The starting design was a 115-residue nanobody that sat against the YcfA-like protein of Moorella thermoacetica, with all three of its CDR loops engaging a site made of the target's N-terminal segment and neighbouring helices. The structures and effects described here were all predicted by computation, and none was checked by experiment.

Target sequence: MSIFLVISGQEVVRALQKGGFVKVSQKGSHVKLRKSEENIRTVIVPLHEELAPGTLKSILRQSGLTVKELKNLLNC

Starting nanobody, numbered sequentially rather than by an antibody scheme: QLQLVESGGGLVQAGGSMRLSCAASRNIIDYAFGWHRQAPGKQRELVAKIGLTRAKYADSVKGRFTISRDNTKNTVYLQMNSLKVEDTAVYYCAALNLLTLRLYWGQGTQVTVSS

Co-folded model of the target and the binder:
């Protein structure tokens, strides 16, 4: 059991889609999503049952979401 | 930085209940939390963890223990029910900053379950 994080790749993909990202491709267990407004943002999400903390940190950076925003989208 | 202070430990009879608290020195929205325990002569083990929305538990405590967090009070709880002598340990709160990946530990609180 990893020490701290309880969030799956599928949950993150669903949250990103609610945040306006669109799935553009999937390569094996990795989903690529994109949101195009003023800037193009591309996020790669591995479909692991439990994401590593470093992976979640990268997703937050790529998506531009704060932790609070991600939590809110997870609860929708 | 982040300081964590555990409270609520003490002596309890087997079959009893106890609630541990972990008070954080600042807002906890950016943190994931876990409760660990260490019995004499044993390695420290994860008991329960809570992320942004969901929690998971060690098999030895499933159905008996519940982790929760109250972001408005900057506090994480461990509700322990149906306590057994083998639950006797020092219990530690741990926090992971999701943005920096820095890990913080409390000083621990002793839980002693008597038969």

The binder's Ala32, His36, Lys49, Ala94, Leu96 and Leu103 gathered around target Phe4. In CDR2, Lys49 and Lys56 formed salt bridges with target Glu50, and Arg54 with target Glu11, while each also lay against target Val6. Binder Ile29, Asp30, Leu52 and Thr53 covered the target's helical stretch from Val67 to Leu74, and the leucines of CDR3 reached target Pro53, Lys57 and Val67. This design was the first reference, and each variant was built on and compared with the reference then current.

Thr53Ala, in CDR2, had a strongly negative predicted effect. The threonine had rested against target Leu74, and with alanine the binder could not be placed reliably. The lost methyl and hydroxyl groups may have supported either that contact or the shape of the loop.

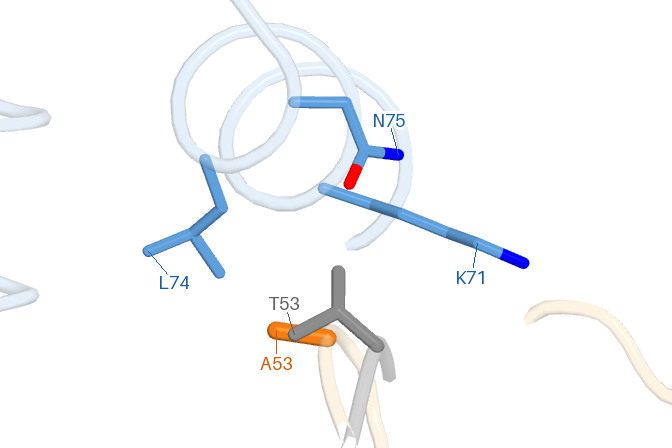
Thr53Ala is shown near target Lys71, Leu74 and Asn75, with the old side chain gray, the new one orange and target residues blue. In every panel, a dashed line is a polar contact in that particular model; the discussion ignores those that don't recur across predictions.

With Ile29Phe, in CDR1, predicted affinity decreased. Isoleucine had lain along target Lys68, whereas phenylalanine only grazed target Val67. The hydrocarbon stem of a lysine is a useful packing surface, and the rigid ring apparently followed it less well. A new contact between binder Leu98 and target Leu5 did not compensate.

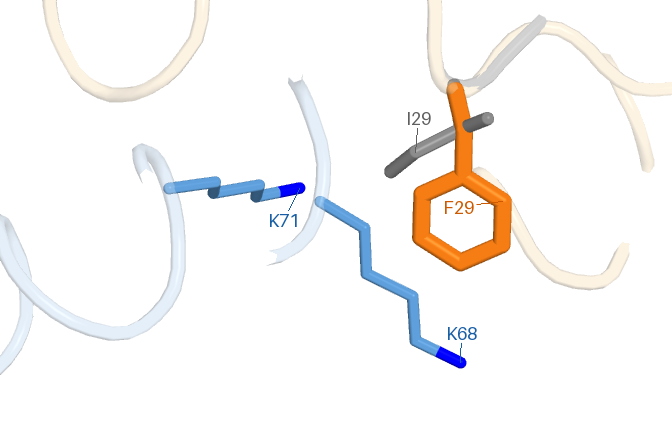
Ile29Phe is shown beside target Lys68 and Lys71.

Asp30Ala, at the next position, lowered predicted affinity sharply. Aspartate had touched target Val67, and the variant had no dependable binding mode. That contact alone does not explain the result, since alanine is a reasonable neighbour for valine; the carboxylate may have helped organize CDR1.

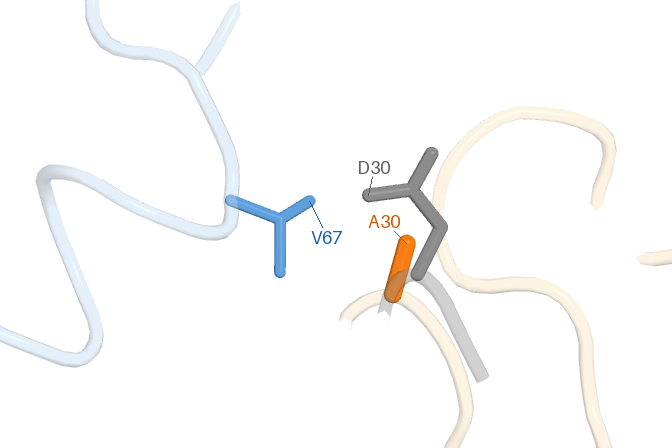
Asp30Ala is shown with target Val67.

The predicted effect of Leu101Ile, in CDR3, was neutral, and the reference was retained. Both isomers lay against target Pro53 and Lys57, which suggested that this surface accepted an aliphatic group of that size wherever its branch fell.

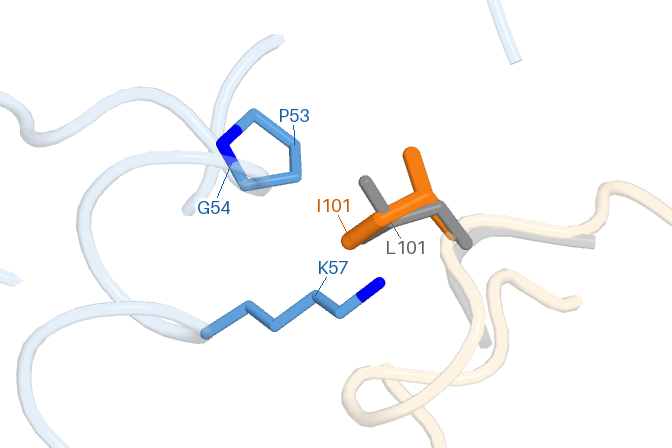
Leu101Ile appears beside target Pro53, Gly54 and Lys57.

Leu101Tyr caused a large decrease in predicted affinity. Where leucine had fitted against target Pro53 and Lys57, tyrosine left the arrangement of the complex uncertain. A longer, rigid side chain with a polar tip was probably hard to accommodate against this helical surface.

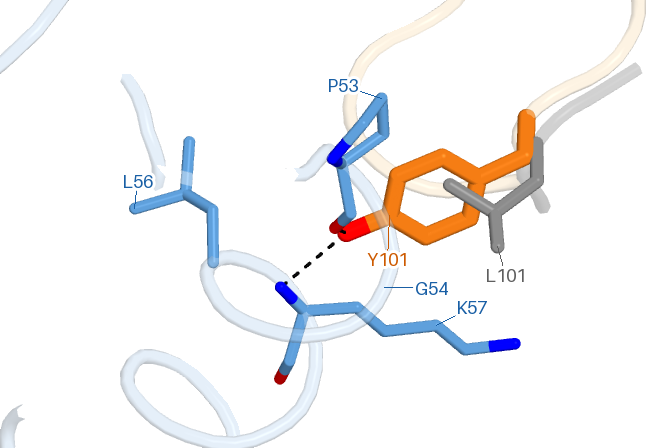
Leu101Tyr is drawn with target Pro53, Gly54, Leu56 and Lys57.

With Tyr57Met, in CDR2, predicted affinity increased, and the variant became the reference. Neither tyrosine nor methionine made a persistent contact with the target, although binder Ile29 now also reached target Lys71. The benefit may have been indirect, with a slimmer, more flexible side chain letting the binder settle differently, but the contacts did not establish a mechanism.

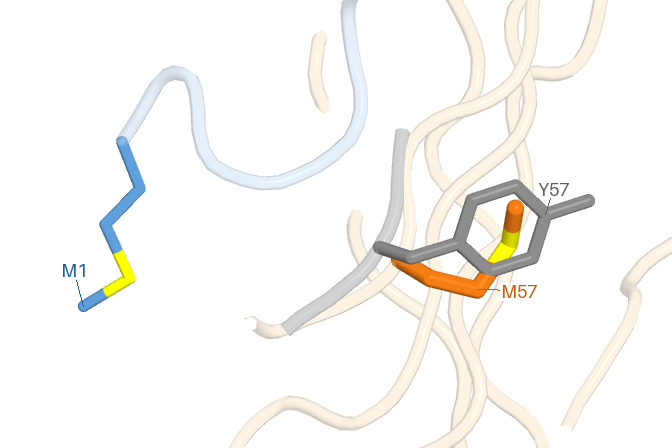
Tyr57Met is shown with target Met1.

On this new background, the predicted effect of Lys49Phe was strongly negative. Lysine had laid its stem against target Phe4 and Val6 and paired its charge with target Glu50. With phenylalanine, no well-defined complex emerged. A ring can supply hydrophobic surface but cannot form the salt bridge, so lost charge and added bulk were both plausible causes.

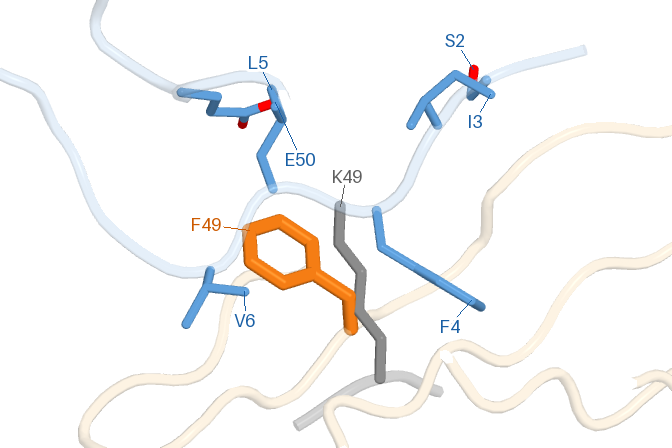
Lys49Phe appears with target residues Ser2 to Val6 and Glu50.

Predicted affinity fell steeply with Leu99Arg, in CDR3. Leucine had rested on target Val67, and the residue had also made a backbone hydrogen bond with target Lys57. Arginine merely brushed both, and binder Leu52 lost contact with target Leu70. A positive group was probably a poor match for a nonpolar patch bordered by a lysine.

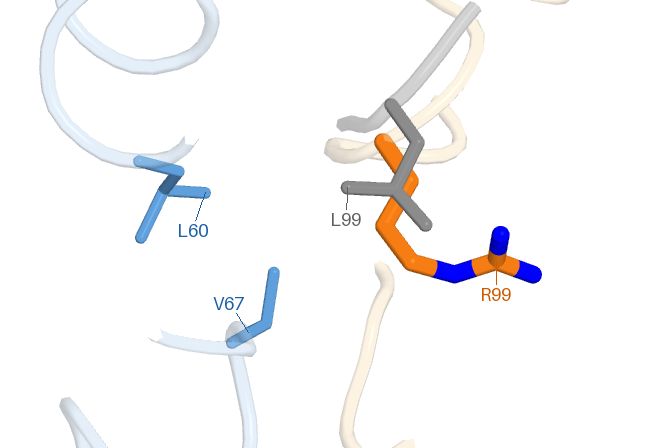
Leu99Arg is shown near target Leu60 and Val67.

Lys56Val, in CDR2, had a large negative predicted effect. Valine preserved the lysine's contact with target Val6 and added one with Met1. Elsewhere, binder Ala32, His36 and Lys49 all parted from target Phe4, and His36 met target Ile3 instead. The lysine's salt bridge to target Glu50 was not evident in this reference, so the cost may have come from the rearranged N-terminal segment or from weaker long-range attraction.

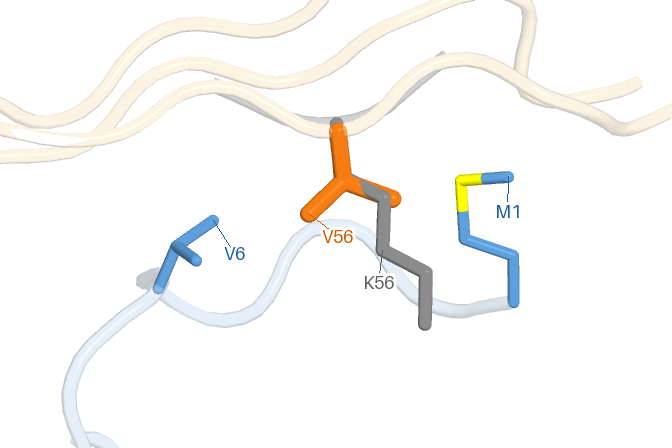
Lys56Val is drawn beside target Met1 and Val6.

Thr53Gly greatly decreased predicted affinity. The contact with target Leu74 vanished with the side chain, and the losses spread along the helix: binder Ile29 left target Lys71, and binder Leu52 left target Val67. Binder Arg69 also came close to the like charge of target Lys71. Glycine's backbone freedom may have loosened this part of CDR2.

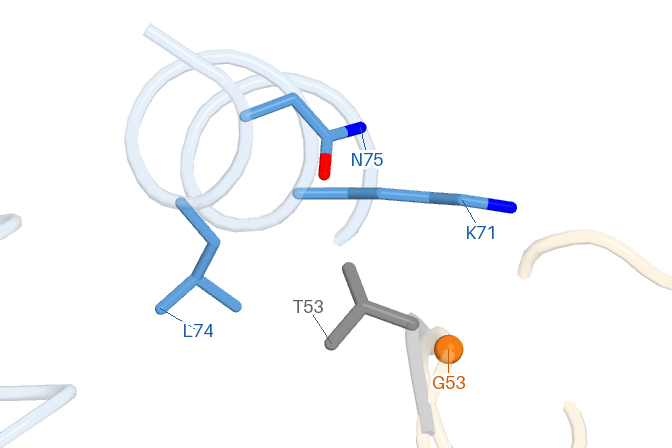
Thr53Gly is shown with target Lys71, Leu74 and Asn75.

For Leu96Ala, in CDR3, the predicted effect was negative. Leucine had spanned target Phe4 and Pro53, linking the N-terminal segment to a helix, while alanine held no lasting contact. Its methyl group was presumably too short to bury the same nonpolar surface.

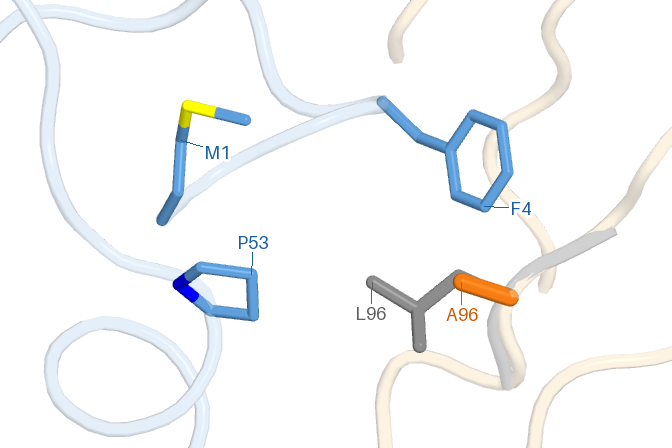
Leu96Ala appears near target Met1, Phe4 and Pro53.

Ala32Leu, in CDR1, brought a large drop in predicted affinity. Alanine had sat against target Phe4, and the leucine variant could not be positioned with any certainty. With several binder side chains already around that ring, there was probably too little room for one as long as leucine.

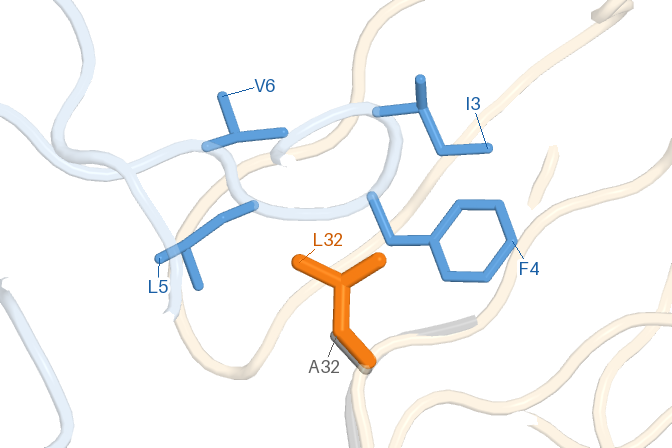
Ala32Leu is overlaid on the reference's pose, beside target Ile3, Phe4, Leu5 and Val6.

Leu101Ile, now made in the presence of Met57, left predicted affinity essentially unchanged and was not adopted. Isoleucine again reproduced leucine's contacts with target Pro53 and Lys57, so the tolerance for this exchange held on both backgrounds.

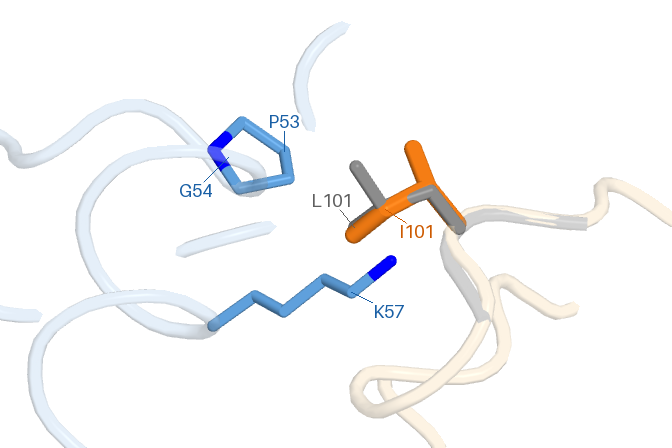
Leu101Ile is drawn with target Pro53, Gly54 and Lys57.

Ala94Leu, at the base of CDR3, had a positive predicted effect and joined Tyr57Met in the reference. Alanine had touched target Phe4, whereas leucine engaged target Met1. Binder Ala32, His36 and Lys49 gave up their packing against Phe4, but Lys49 gained a hydrogen bond to its backbone, and binder Arg54 added close packing to its salt bridge with target Glu11. The larger side chain thus appeared to reseat the target's N-terminal segment, trading contacts around the aromatic ring for a hydrophobic pairing with methionine and a polar hold on the main chain.

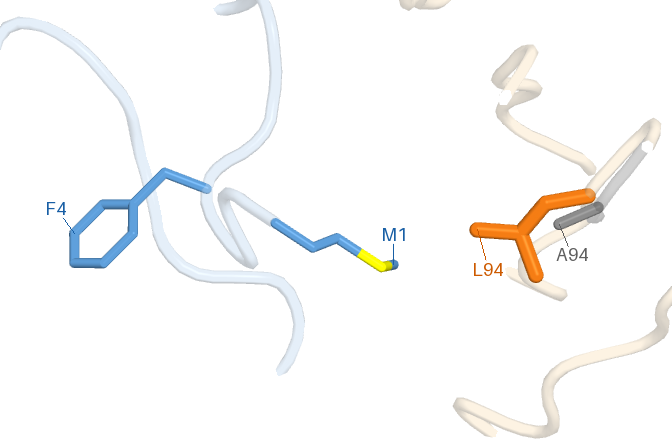
Ala94Leu is shown beside target Met1 and Phe4.

Relative to this double mutant, Lys49Trp decreased predicted affinity severely. Lysine had combined the hydrogen bond to the target's Phe4 backbone with packing on Val6 and the salt bridge to Glu50. Tryptophan gave no trustworthy placement. As with phenylalanine, a bulky neutral ring seemed unable to replace a slender chain with a charged end.

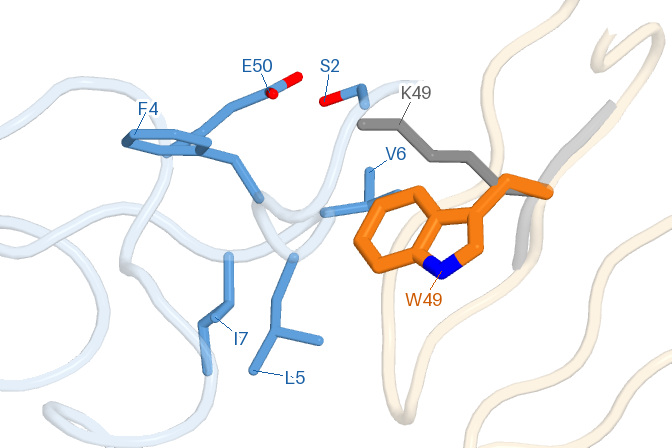
Lys49Trp is overlaid on the reference's pose, near target Phe4, Val6 and Glu50.

Ala32Val had no appreciable predicted effect, and the reference kept alanine. Both residues only skimmed target Leu5, and the loss of binder Ile29's contact with target Lys71 carried no clear cost. Valine may have been tolerated because it is shorter than leucine, or because position 32 no longer pressed against target Phe4. Since the backgrounds differed, these explanations could not be separated.

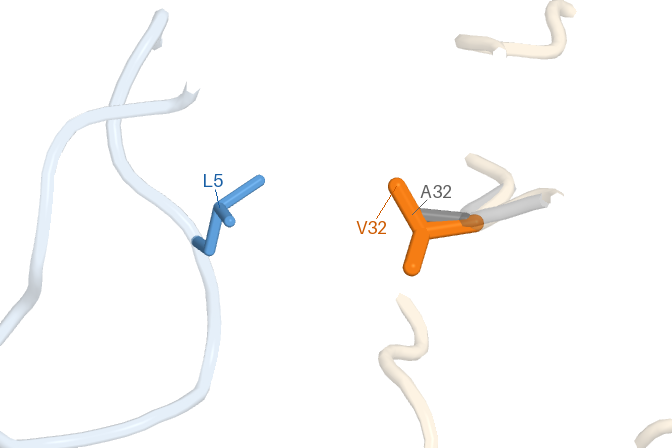
Ala32Val appears with target Leu5.

When Thr53Gly was made on the double mutant, its predicted effect was again strongly negative. Contact with target Leu74 disappeared, binder Leu52 separated from target Val67 and Lys71, and binder Ile29 also lost Lys71. Binder Leu94 picked up target Ile3 without making up the difference. Together with the alanine result, this suggested that threonine helped hold its neighbours against the helix.

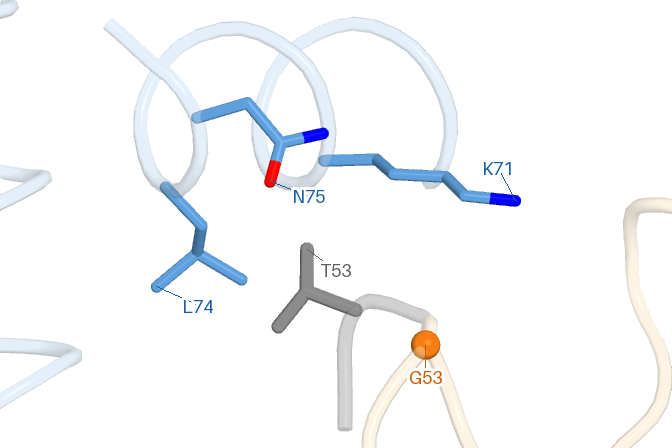
Thr53Gly is drawn beside target Lys71, Leu74 and Asn75.

Predicted affinity decreased greatly with Arg54Leu, in CDR2. Arginine had lain against target Val6 and formed the salt bridge with Glu11. Leucine spread over target Leu5, Val6, Ile7 and Ser8, while binder Thr53 hydrogen-bonded to Glu11. Binder Lys49 reverted to packing on target Phe4 in place of its hydrogen bond, and binder Ile29 and Leu52 lost target Lys71 and Leu70, respectively. Broader local contact apparently could not repay the missing ion pair and the disturbance around it.

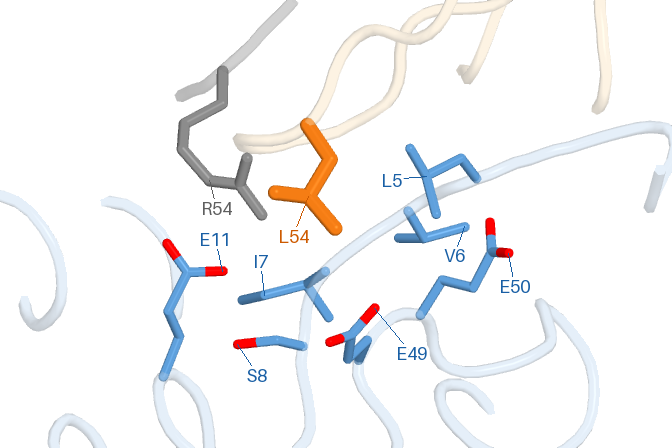
Arg54Leu is shown with target residues Leu5 to Ser8, Glu11, Glu49 and Glu50.

The predicted effect of Leu94Ile was negative, so leucine stayed. Isoleucine did not sustain the contact with target Met1, and binder Arg54 lost its close packing against target Glu11. Because the isomers have almost the same volume, shape was the likely cause: branching next to the backbone leaves less bulk at the far end, where leucine could meet the methionine.

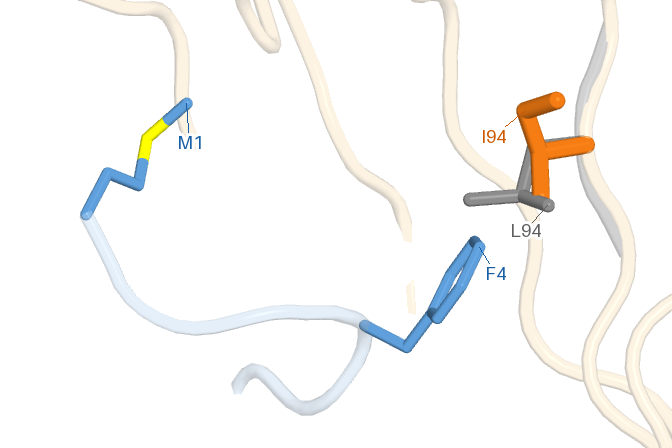
Leu94Ile appears beside target Met1 and Phe4.

The best design overall was Tyr57Met + Ala94Leu. Its predicted affinity was far higher than that of the starting nanobody, and its interface was modelled with confidence.

Final sequence: QLQLVESGGGLVQAGGSMRLSCAASRNIIDYAFGWHRQAPGKQRELVAKIGLTRAKMADSVKGRFTISRDNTKNTVYLQMNSLKVEDTAVYYCLALNLLTLRLYWGQGTQVTVSS

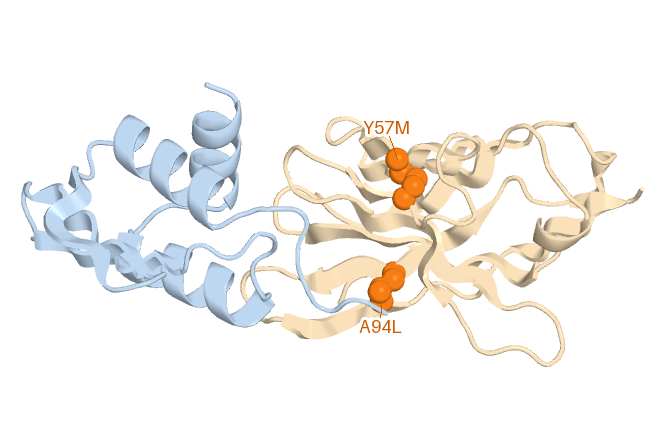
The whole final complex is shown with the target pale blue, the binder pale orange, and the binder's Met57 and Leu94 side chains as orange spheres.

For this target, the predictions favored long, positively charged side chains at binder positions 49, 54 and 56, whose stems covered target Val6 and whose tips paired with target Glu50 and Glu11. Along the target helix from Val67 to Leu74, they favored keeping the binder's Ile29, Asp30 and Thr53, alongside Leu52, which made broad contact but was never varied. In CDR3 they favored aliphatic residues: leucine at 94 for target Met1, at 96 for target Pro53 and at 99 for target Val67, with either leucine or isoleucine at 101 for target Pro53 and Lys57. Methionine was preferred to tyrosine at binder position 57 despite having no steady contact, and a small residue suited position 32.

The predictions disfavored exchanging the basic CDR2 residues for hydrophobic ones, trimming the side chains at 30, 53 or 96, and placing aromatic rings at 29, 49 or 101. Arginine at 99, isoleucine at 94 and, on the background tested, leucine at 32 were also unfavorable. Added hydrophobic bulk raised predicted affinity where its shape appeared to suit the target's N-terminal segment and the surrounding salt bridges were preserved.